Nanobody variants against small ubiquitin-related modifier

The nanobody covered a largely acidic surface of small ubiquitin-related modifier (SUMO), made up of a short helix and the loops around it. Every structure and effect on binding described here was predicted by computation, not measured.

Target sequence: MSDQEAKPSTEDLGDKKEGEYIKLKVIGQDSSEIHFKVKMTTHLKKLKESYCQRQGVPMNSLRFLFEGQRIADNHTPKELGMEEEDVIEVYQEQTGGHSTI

Starting nanobody: QVQLVESGGALVQPGGSLRLSCAASGFTSDIIFERWYRQAPGKEREWVAGIRVPDGSTSYEDSVKGRFTISRDDARNTVYLQMNSLKPEDTAVYYCAKRARLPDGRKYVYWGQGTQVTVSS

The two are predicted to dock like this:
Amino acid sequence: MSDQEAKPSTEDLGDKKEGEYIKLKVIGQDSSEIHFKVKMTTHLKKLKESYCQRQGVPMNSLRFLFEGQRIADNHTPKELGMEEEDVIEVYQEQTGGHSTI
Amino acid sequence: QVQLVESGGALVQPGGSLRLSCAASGFTSDIIFERWYRQAPGKEREWVAGIRVPDGSTSYEDSVKGRFTISRDDARNTVYLQMNSLKPEDTAVYYCAKRARLPDGRKYVYWGQGTQVTVSS
Repeated sequence: MSDQEAKPSTEDLGDKKEGEYIKLKVIGQDSSEIHFKVKMTTHLKKLKESYCQRQGVPMNSLRFLFEGQRIADNHTPKELGMEEEDVIEVYQEQTGGHSTI
Repeated sequence: QVQLVESGGALVQPGGSLRLSCAASGFTSDIIFERWYRQAPGKEREWVAGIRVPDGSTSYEDSVKGRFTISRDDARNTVYLQMNSLKPEDTAVYYCAKRARLPDGRKYVYWGQGTQVTVSS
């Protein structure tokens, strides 16, 4: 593991200048930690896409959980009751097919 | 010992209304957020509605906006989900969940056992 996790990077995924922002911690199974600054009303799809791009994996290869519940692309931090410093856990998706339905 | 008990689930005709209740007991922690989830047969559990305790702000899944209302009664330590204009696709087991800040600063989510709502003629 690199020491870049001692001071995790932060990405700003919200539209500028409107609404409340929070910092969310996204933690992989290797204990790596990436921080995202997300507008409370922004769809979490952007966070998922950015994380997958940084990891070099397809969007549908990972599942993102908040308090044990899968985060859908259209969920927002506000809808899920997320707060500053909340944690999103990332797991490998055990896929046998596409989850479009 | 913390317990959440949902009630109010029933069989109802399309277009009908139900009010679900989630009574809490044994809490010694600050409640941060209260939520309703539902799980239909063969589907993953999905978020339905939430209410932030400090400021009372509410949020709803798009498919229930305008039909469902979440509310709190602090005196009774109870959260409600008022469900109007019910549709067959609202059929599910409904769960309440309370997110609490524990005395040591950790956050924890308590779940109820669920109450069945069935919408059919």

Residues are numbered sequentially along each chain, not by an antibody scheme. All replacements were in the binder's recognition loops, CDR1 to CDR3.

Design 1. Val109→Tyr changed a CDR3 residue that rested against the target's Glu67. The modelled interface deteriorated relative to the start, which remained the working design. The variant could not be placed reliably on SUMO, perhaps because the ring needed more room than valine.

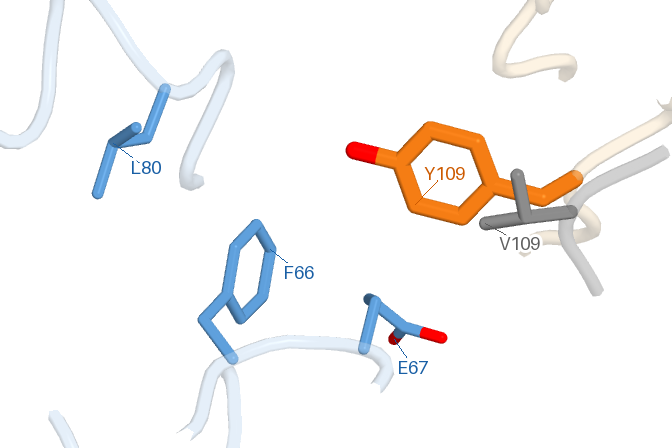
Val109→Tyr near target Phe66, Glu67 and Leu80, with the old side chain gray, the new one orange and target residues blue. These views use one predicted model apiece and draw its polar contacts as dashes; the description keeps to bonds found in a majority of the models.

Design 2. Arg52→Gln removed a positive charge from a CDR2 position with no consistent target contact. This was inferior by the score. No dependable binding geometry emerged, and the starting contacts did not explain the loss.

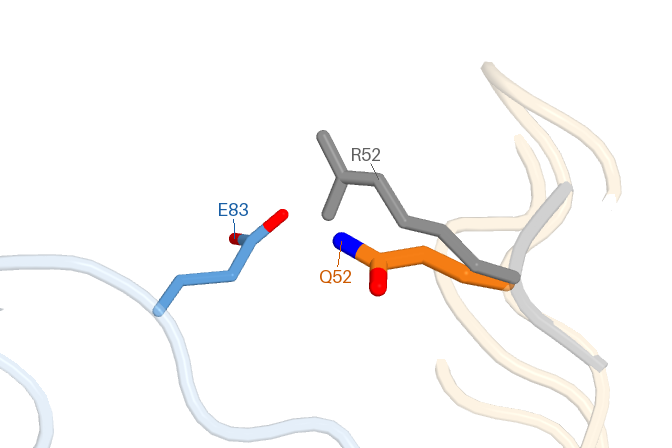
Arg52→Gln, with the variant overlaid on the earlier design's pose, near target Glu83.

Design 3. Arg99→Met altered a CDR3 residue that lay against the target's Phe66 and Glu67 and formed salt bridges with Glu67 and Asp86. The modelled interface deteriorated sharply, and the binder's position became uncertain. Methionine is long but neutral, which suggested that packing could not substitute for charge pairing.

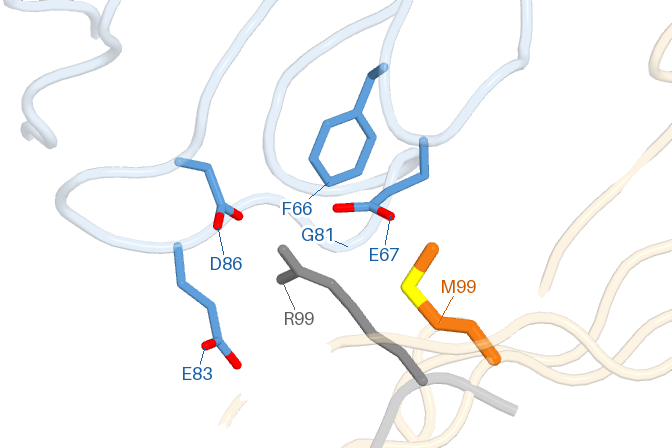
Arg99→Met among target Phe66, Glu67, Glu83 and Asp86.

Design 4. Arg99→His put a ring in place of the same arginine, the partner of target Glu67 and Asp86. By the score it was far inferior. No reliable complex was predicted; histidine, shorter and mostly uncharged, probably could not span these carboxylates.

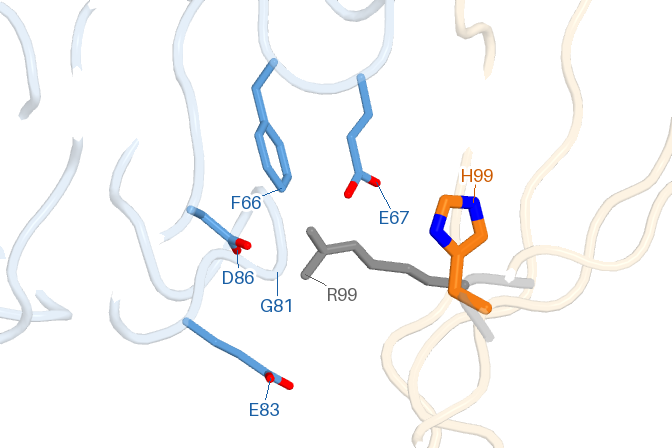
Arg99→His among target Phe66, Glu67, Glu83 and Asp86.

Design 5. Phe33→Tyr added a hydroxyl to the CDR1 ring lying on the target's Leu80 and Gly81. The modelled interface held about level, and phenylalanine stayed. Tyrosine kept that packing and hydrogen-bonded to the backbone of target Glu79, a gain that may only have repaid the cost of taking the hydroxyl out of water.

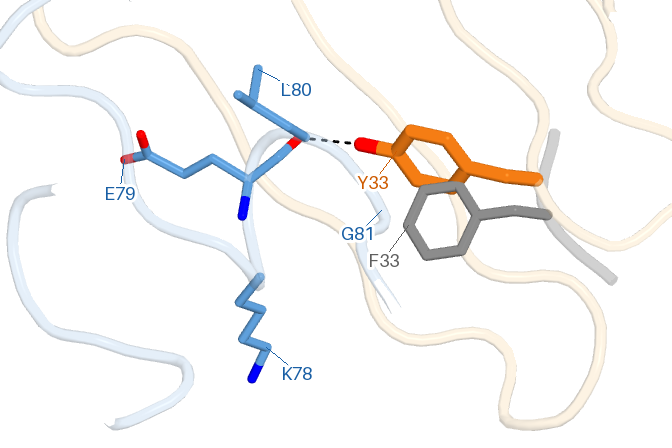
Phe33→Tyr beside target Glu79, Leu80 and Gly81.

Design 6. Lys107→Leu replaced a CDR3 residue that formed salt bridges with the target's Glu83 and Asp86. A large deterioration of the modelled interface followed. The binder had no trustworthy placement, plausibly because a hydrocarbon side chain left those acids without their partner.

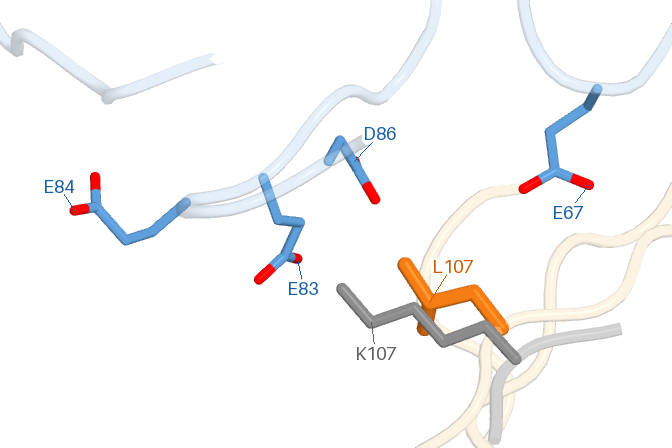
Lys107→Leu near target Glu83, Glu84 and Asp86.

Design 7. Ile32→Thr changed a CDR1 residue that leaned on the target's Glu83. The modelled interface improved, and this became the working design. Thr32 hydrogen-bonded to Glu83, while the binder's Arg99 gained a salt bridge to the same glutamate and lost its packing against target Phe66. A small hydroxyl-bearing side chain likely suited the acidic neighbour better than a hydrophobic one.

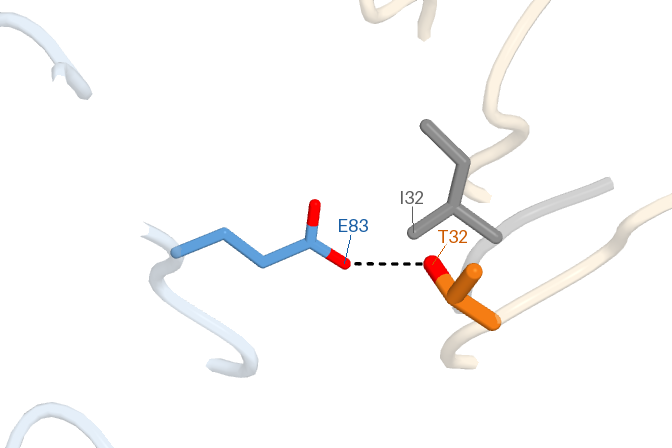
Ile32→Thr beside target Glu83.

Design 8. Ser59→His enlarged a CDR2 residue touching the target's Glu79. The result was about equal by the score and was not kept. Histidine reached target Lys78 as well as Glu79, but the added contact apparently counted for little.

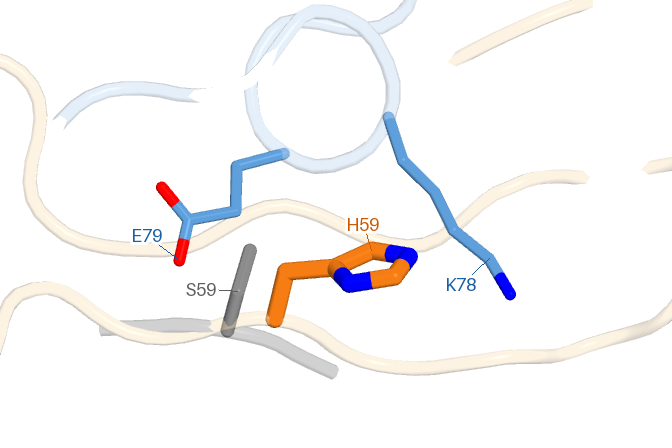
Ser59→His beside target Lys78 and Glu79.

Design 9. Phe33→Trp widened the ring over the target's Leu80 and Gly81. The modelled interface deteriorated greatly. Tryptophan lay against Gly81 and hydrogen-bonded to its backbone, but left Leu80. Despite some new packing nearby, the binder lost the Arg35 salt bridge and Arg99 packing with target Glu67, and the Trp111 contact with target Gln69. The bulkier ring may have pushed its neighbours out of register.

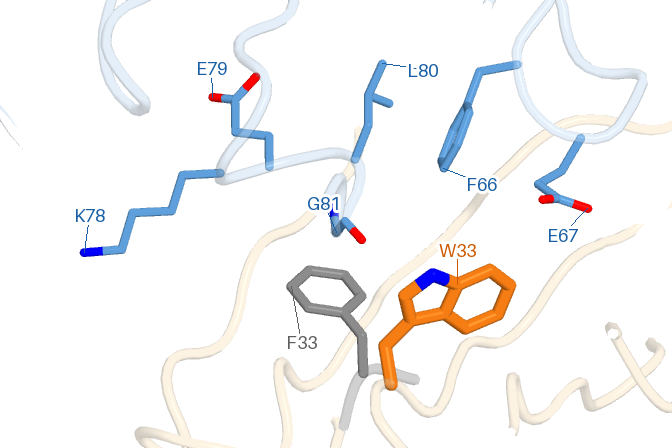
Phe33→Trp with target Glu67, Leu80 and Gly81.

Design 10. Phe33→Tyr, now alongside Thr32, again modified the ring contacting target Leu80 and Gly81. The modelled interface was essentially unchanged in quality, so the working design stood. The hydrogen bond to the target's Glu79 backbone reappeared with the packing intact, again without evident benefit.

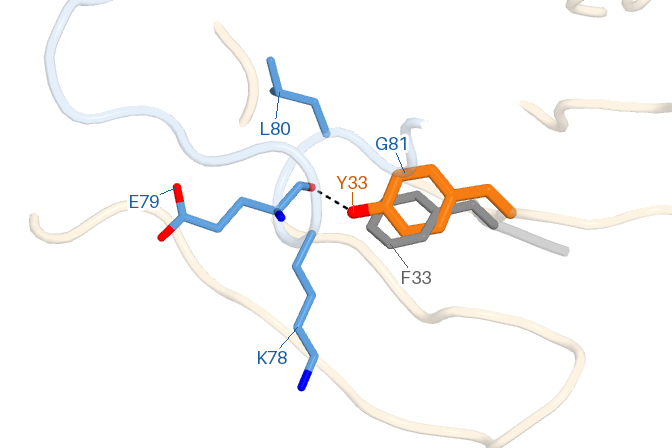
Phe33→Tyr near target Lys78, Glu79, Leu80 and Gly81.

Design 11. Pro54→Ser exchanged a CDR2 residue that made no persistent contact with SUMO. It proved superior by the score and was carried forward. Serine made no persistent contact either, so the contacts offered no explanation, although releasing proline's backbone constraint might have let the loop settle differently.

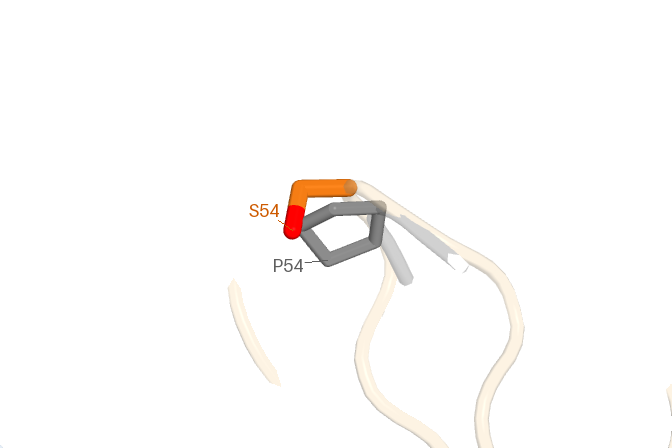
Pro54→Ser, with no target residue near enough to be drawn.

Design 12. Ser59→Tyr replaced a serine that by now both touched the target's Glu79 and hydrogen-bonded to its backbone. The modelled interface improved, and Tyr59 joined Thr32 and Ser54 in the working design. Tyrosine gave up the hydrogen bond but lay across target Lys78 and Glu79, and the binder's Arg99 regained target Phe66. Histidine had reached the same helix residues without benefit in an earlier background, so the broader ring may have covered their aliphatic stems better.

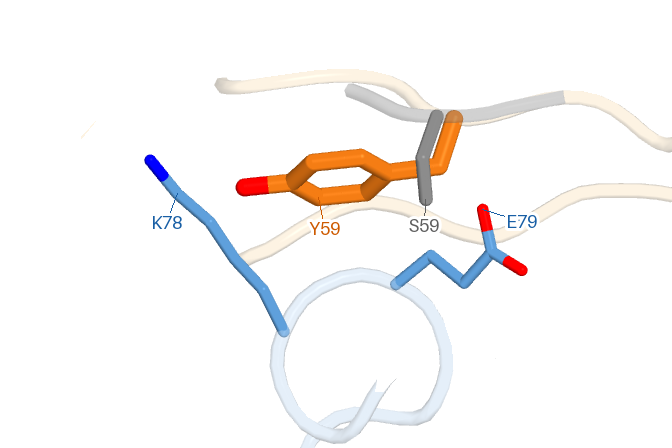
Ser59→Tyr beside target Lys78 and Glu79.

Design 13. Val109→Arg placed a positive charge where valine met the target's Glu67. The variant was far inferior by the score. Arginine kept that contact and added a salt bridge to Glu67, yet the binder's Phe33, Trp47 and Arg99 lost their packing against target Glu79, His75 and Phe66, respectively. As with tyrosine here, the larger side chain probably fitted poorly, even with a complementary charge.

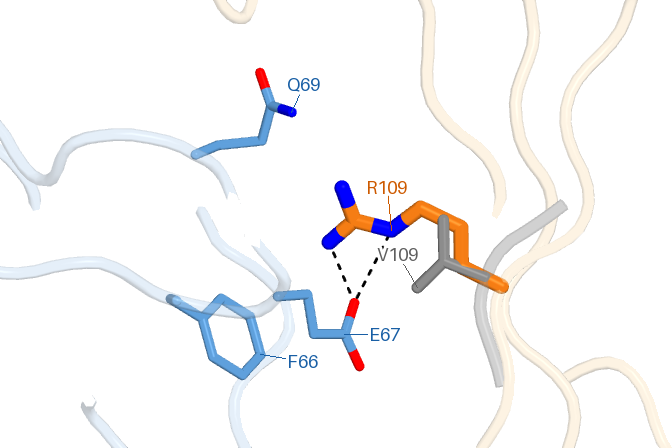
Val109→Arg near target Phe66, Glu67 and Gln69.

Design 14. Phe33→His put a smaller, polar ring where phenylalanine now covered the target's Glu79, Leu80 and Gly81. The modelled interface deteriorated severely. Histidine touched target Gly81 and Glu83 and hydrogen-bonded to the Gly81 backbone, while the binder's Arg52 traded its hydrogen bond to the target's Lys78 backbone for a salt bridge with target Glu20. These polar contacts seemingly could not replace the packing on the helix.

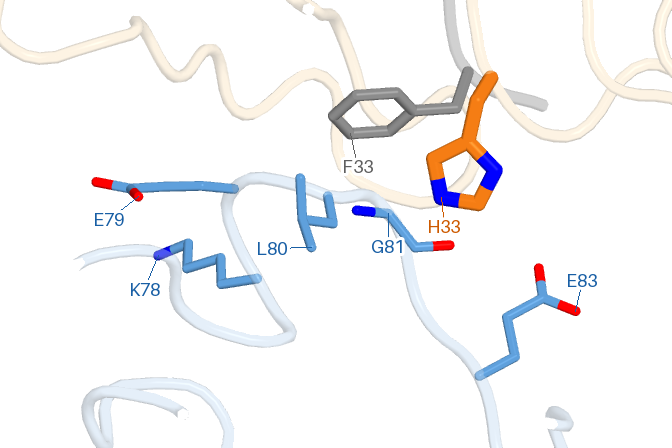
Phe33→His with target Glu79, Leu80, Gly81 and Glu83.

Design 15. Phe33→Val substituted a short, branched side chain for the ring on target Glu79, Leu80 and Gly81. It was much inferior to the working design by the score. The prediction settled on no convincing arrangement, presumably because valine could not cover the same surface.

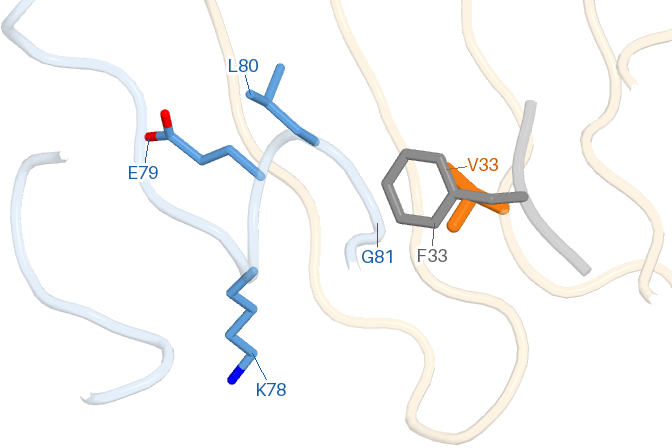
Phe33→Val beside target Glu79, Leu80 and Gly81.

Design 16. Phe33→Ser set a small polar residue in place of the ring spanning target Glu79 to Gly81. The modelled interface deteriorated steeply. The binder shifted, with Ser33 and Thr32 hydrogen-bonding to target Glu83. Other hydrogen bonds rearranged, and the binder's Tyr37 and Glu44 lost their contacts with target Gln69 and Arg70, respectively. The ring therefore seemed to help position the whole nanobody.

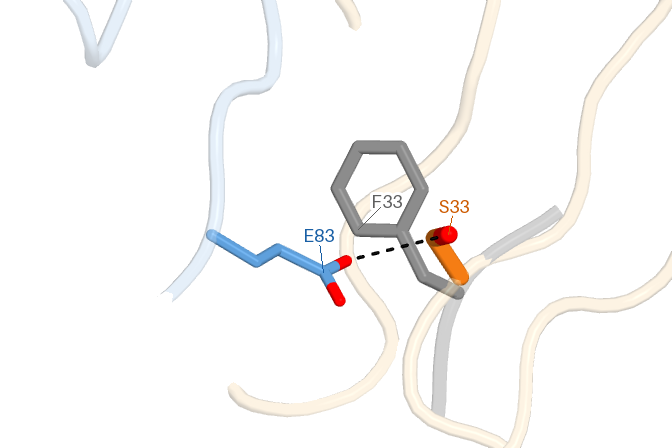
Phe33→Ser near target Glu83, with the old binder overlaid on the new pose.

Design 17. Phe33→Leu offered an aliphatic side chain to target Glu79, Leu80 and Gly81, where the ring had rested. By the score, the result was far inferior. Leucine reached only Gly81, and the binder's Trp47 and Arg52 lost hold of target His75 and the Lys78 backbone, respectively. Hydrophobicity alone appeared insufficient without the flat ring's shape.

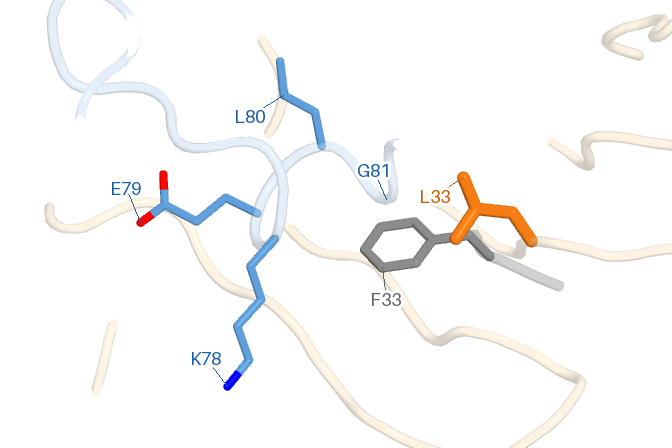
Phe33→Leu near target Lys78, Glu79, Leu80 and Gly81.

Design 18. Tyr59→Glu introduced an acid where tyrosine lay across the target's Lys78 and Glu79. The modelled interface deteriorated. Glutamate formed a salt bridge with Lys78 but sat against the negative Glu79, with which the binder's Phe33 lost contact. Repulsion and loss of the ring likely outweighed the new charge pair.

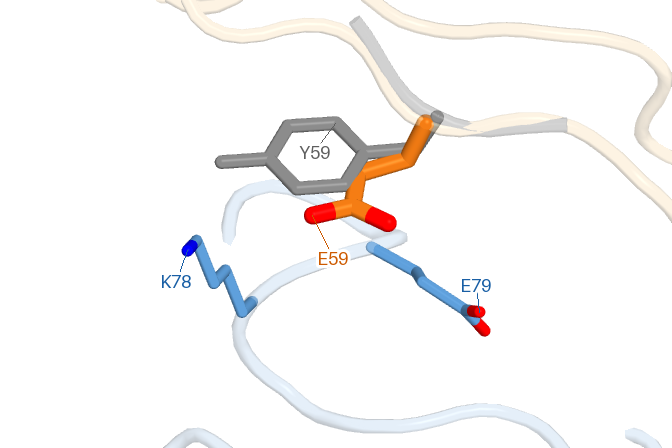
Tyr59→Glu beside target Lys78 and Glu79.

Design 19. Arg99→His was made in the updated working design, where arginine touched target Phe66 and paired with Glu67 and Asp86. The modelled interface deteriorated heavily, leaving no reliable placement. The replacements accumulated elsewhere apparently could not compensate for those salt bridges.

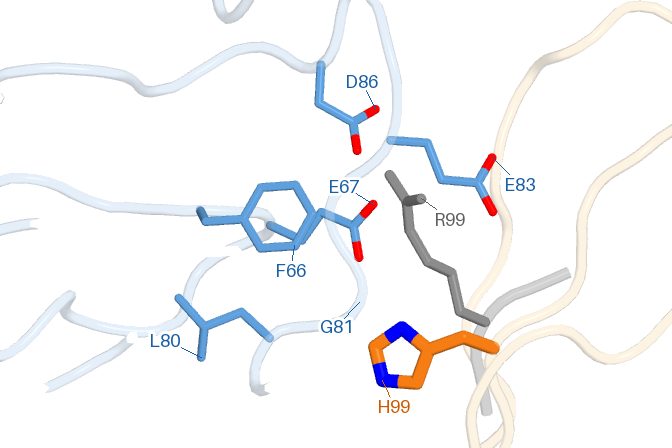
Arg99→His with target Phe66, Glu67, Leu80 and Asp86.

The best of the series was design 12, carrying Ile32→Thr + Pro54→Ser + Ser59→Tyr. It was far superior to the start by the score, and its interface was predicted with confidence.

Final nanobody: QVQLVESGGALVQPGGSLRLSCAASGFTSDITFERWYRQAPGKEREWVAGIRVSDGSTYYEDSVKGRFTISRDDARNTVYLQMNSLKPEDTAVYYCAKRARLPDGRKYVYWGQGTQVTVSS

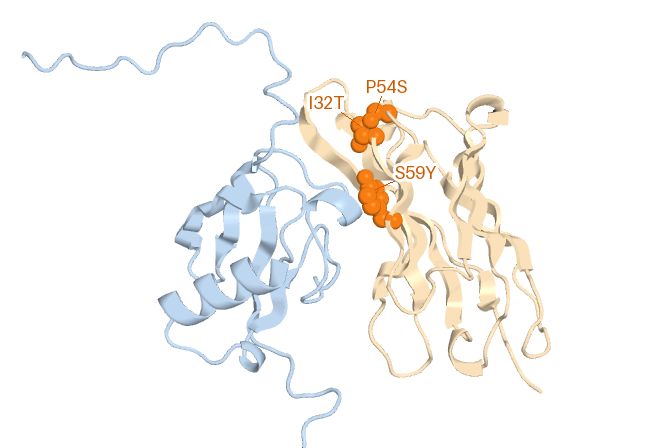
The whole final complex, with SUMO pale blue, the nanobody pale orange and side chains differing from the start as orange spheres.

The predictions favored long, positive CDR3 side chains facing the target's acidic loops: binder Arg99 against Glu67 and Asp86, and binder Lys107 against Glu83 and Asp86. On the target's helix they favored aromatic rings, with phenylalanine or tyrosine at binder position 33 and tyrosine at 59. They also preferred compact valine at 109, arginine over glutamine at 52, serine over proline at 54 and threonine over isoleucine at 32, although the threonine's hydrogen bond did not persist in the final model. The binder's Arg35, Glu44 and Arg101 supplied further salt bridges, and its Tyr37, Trp47 and Trp111 further packing, but these were never varied. The predictions argued against neutralizing binder positions 99 or 107, enlarging 109, putting an acid at 59, or giving 33 tryptophan or a smaller residue. A new hydrogen bond or salt bridge was generally not favored when it cost the packing along the target's helix.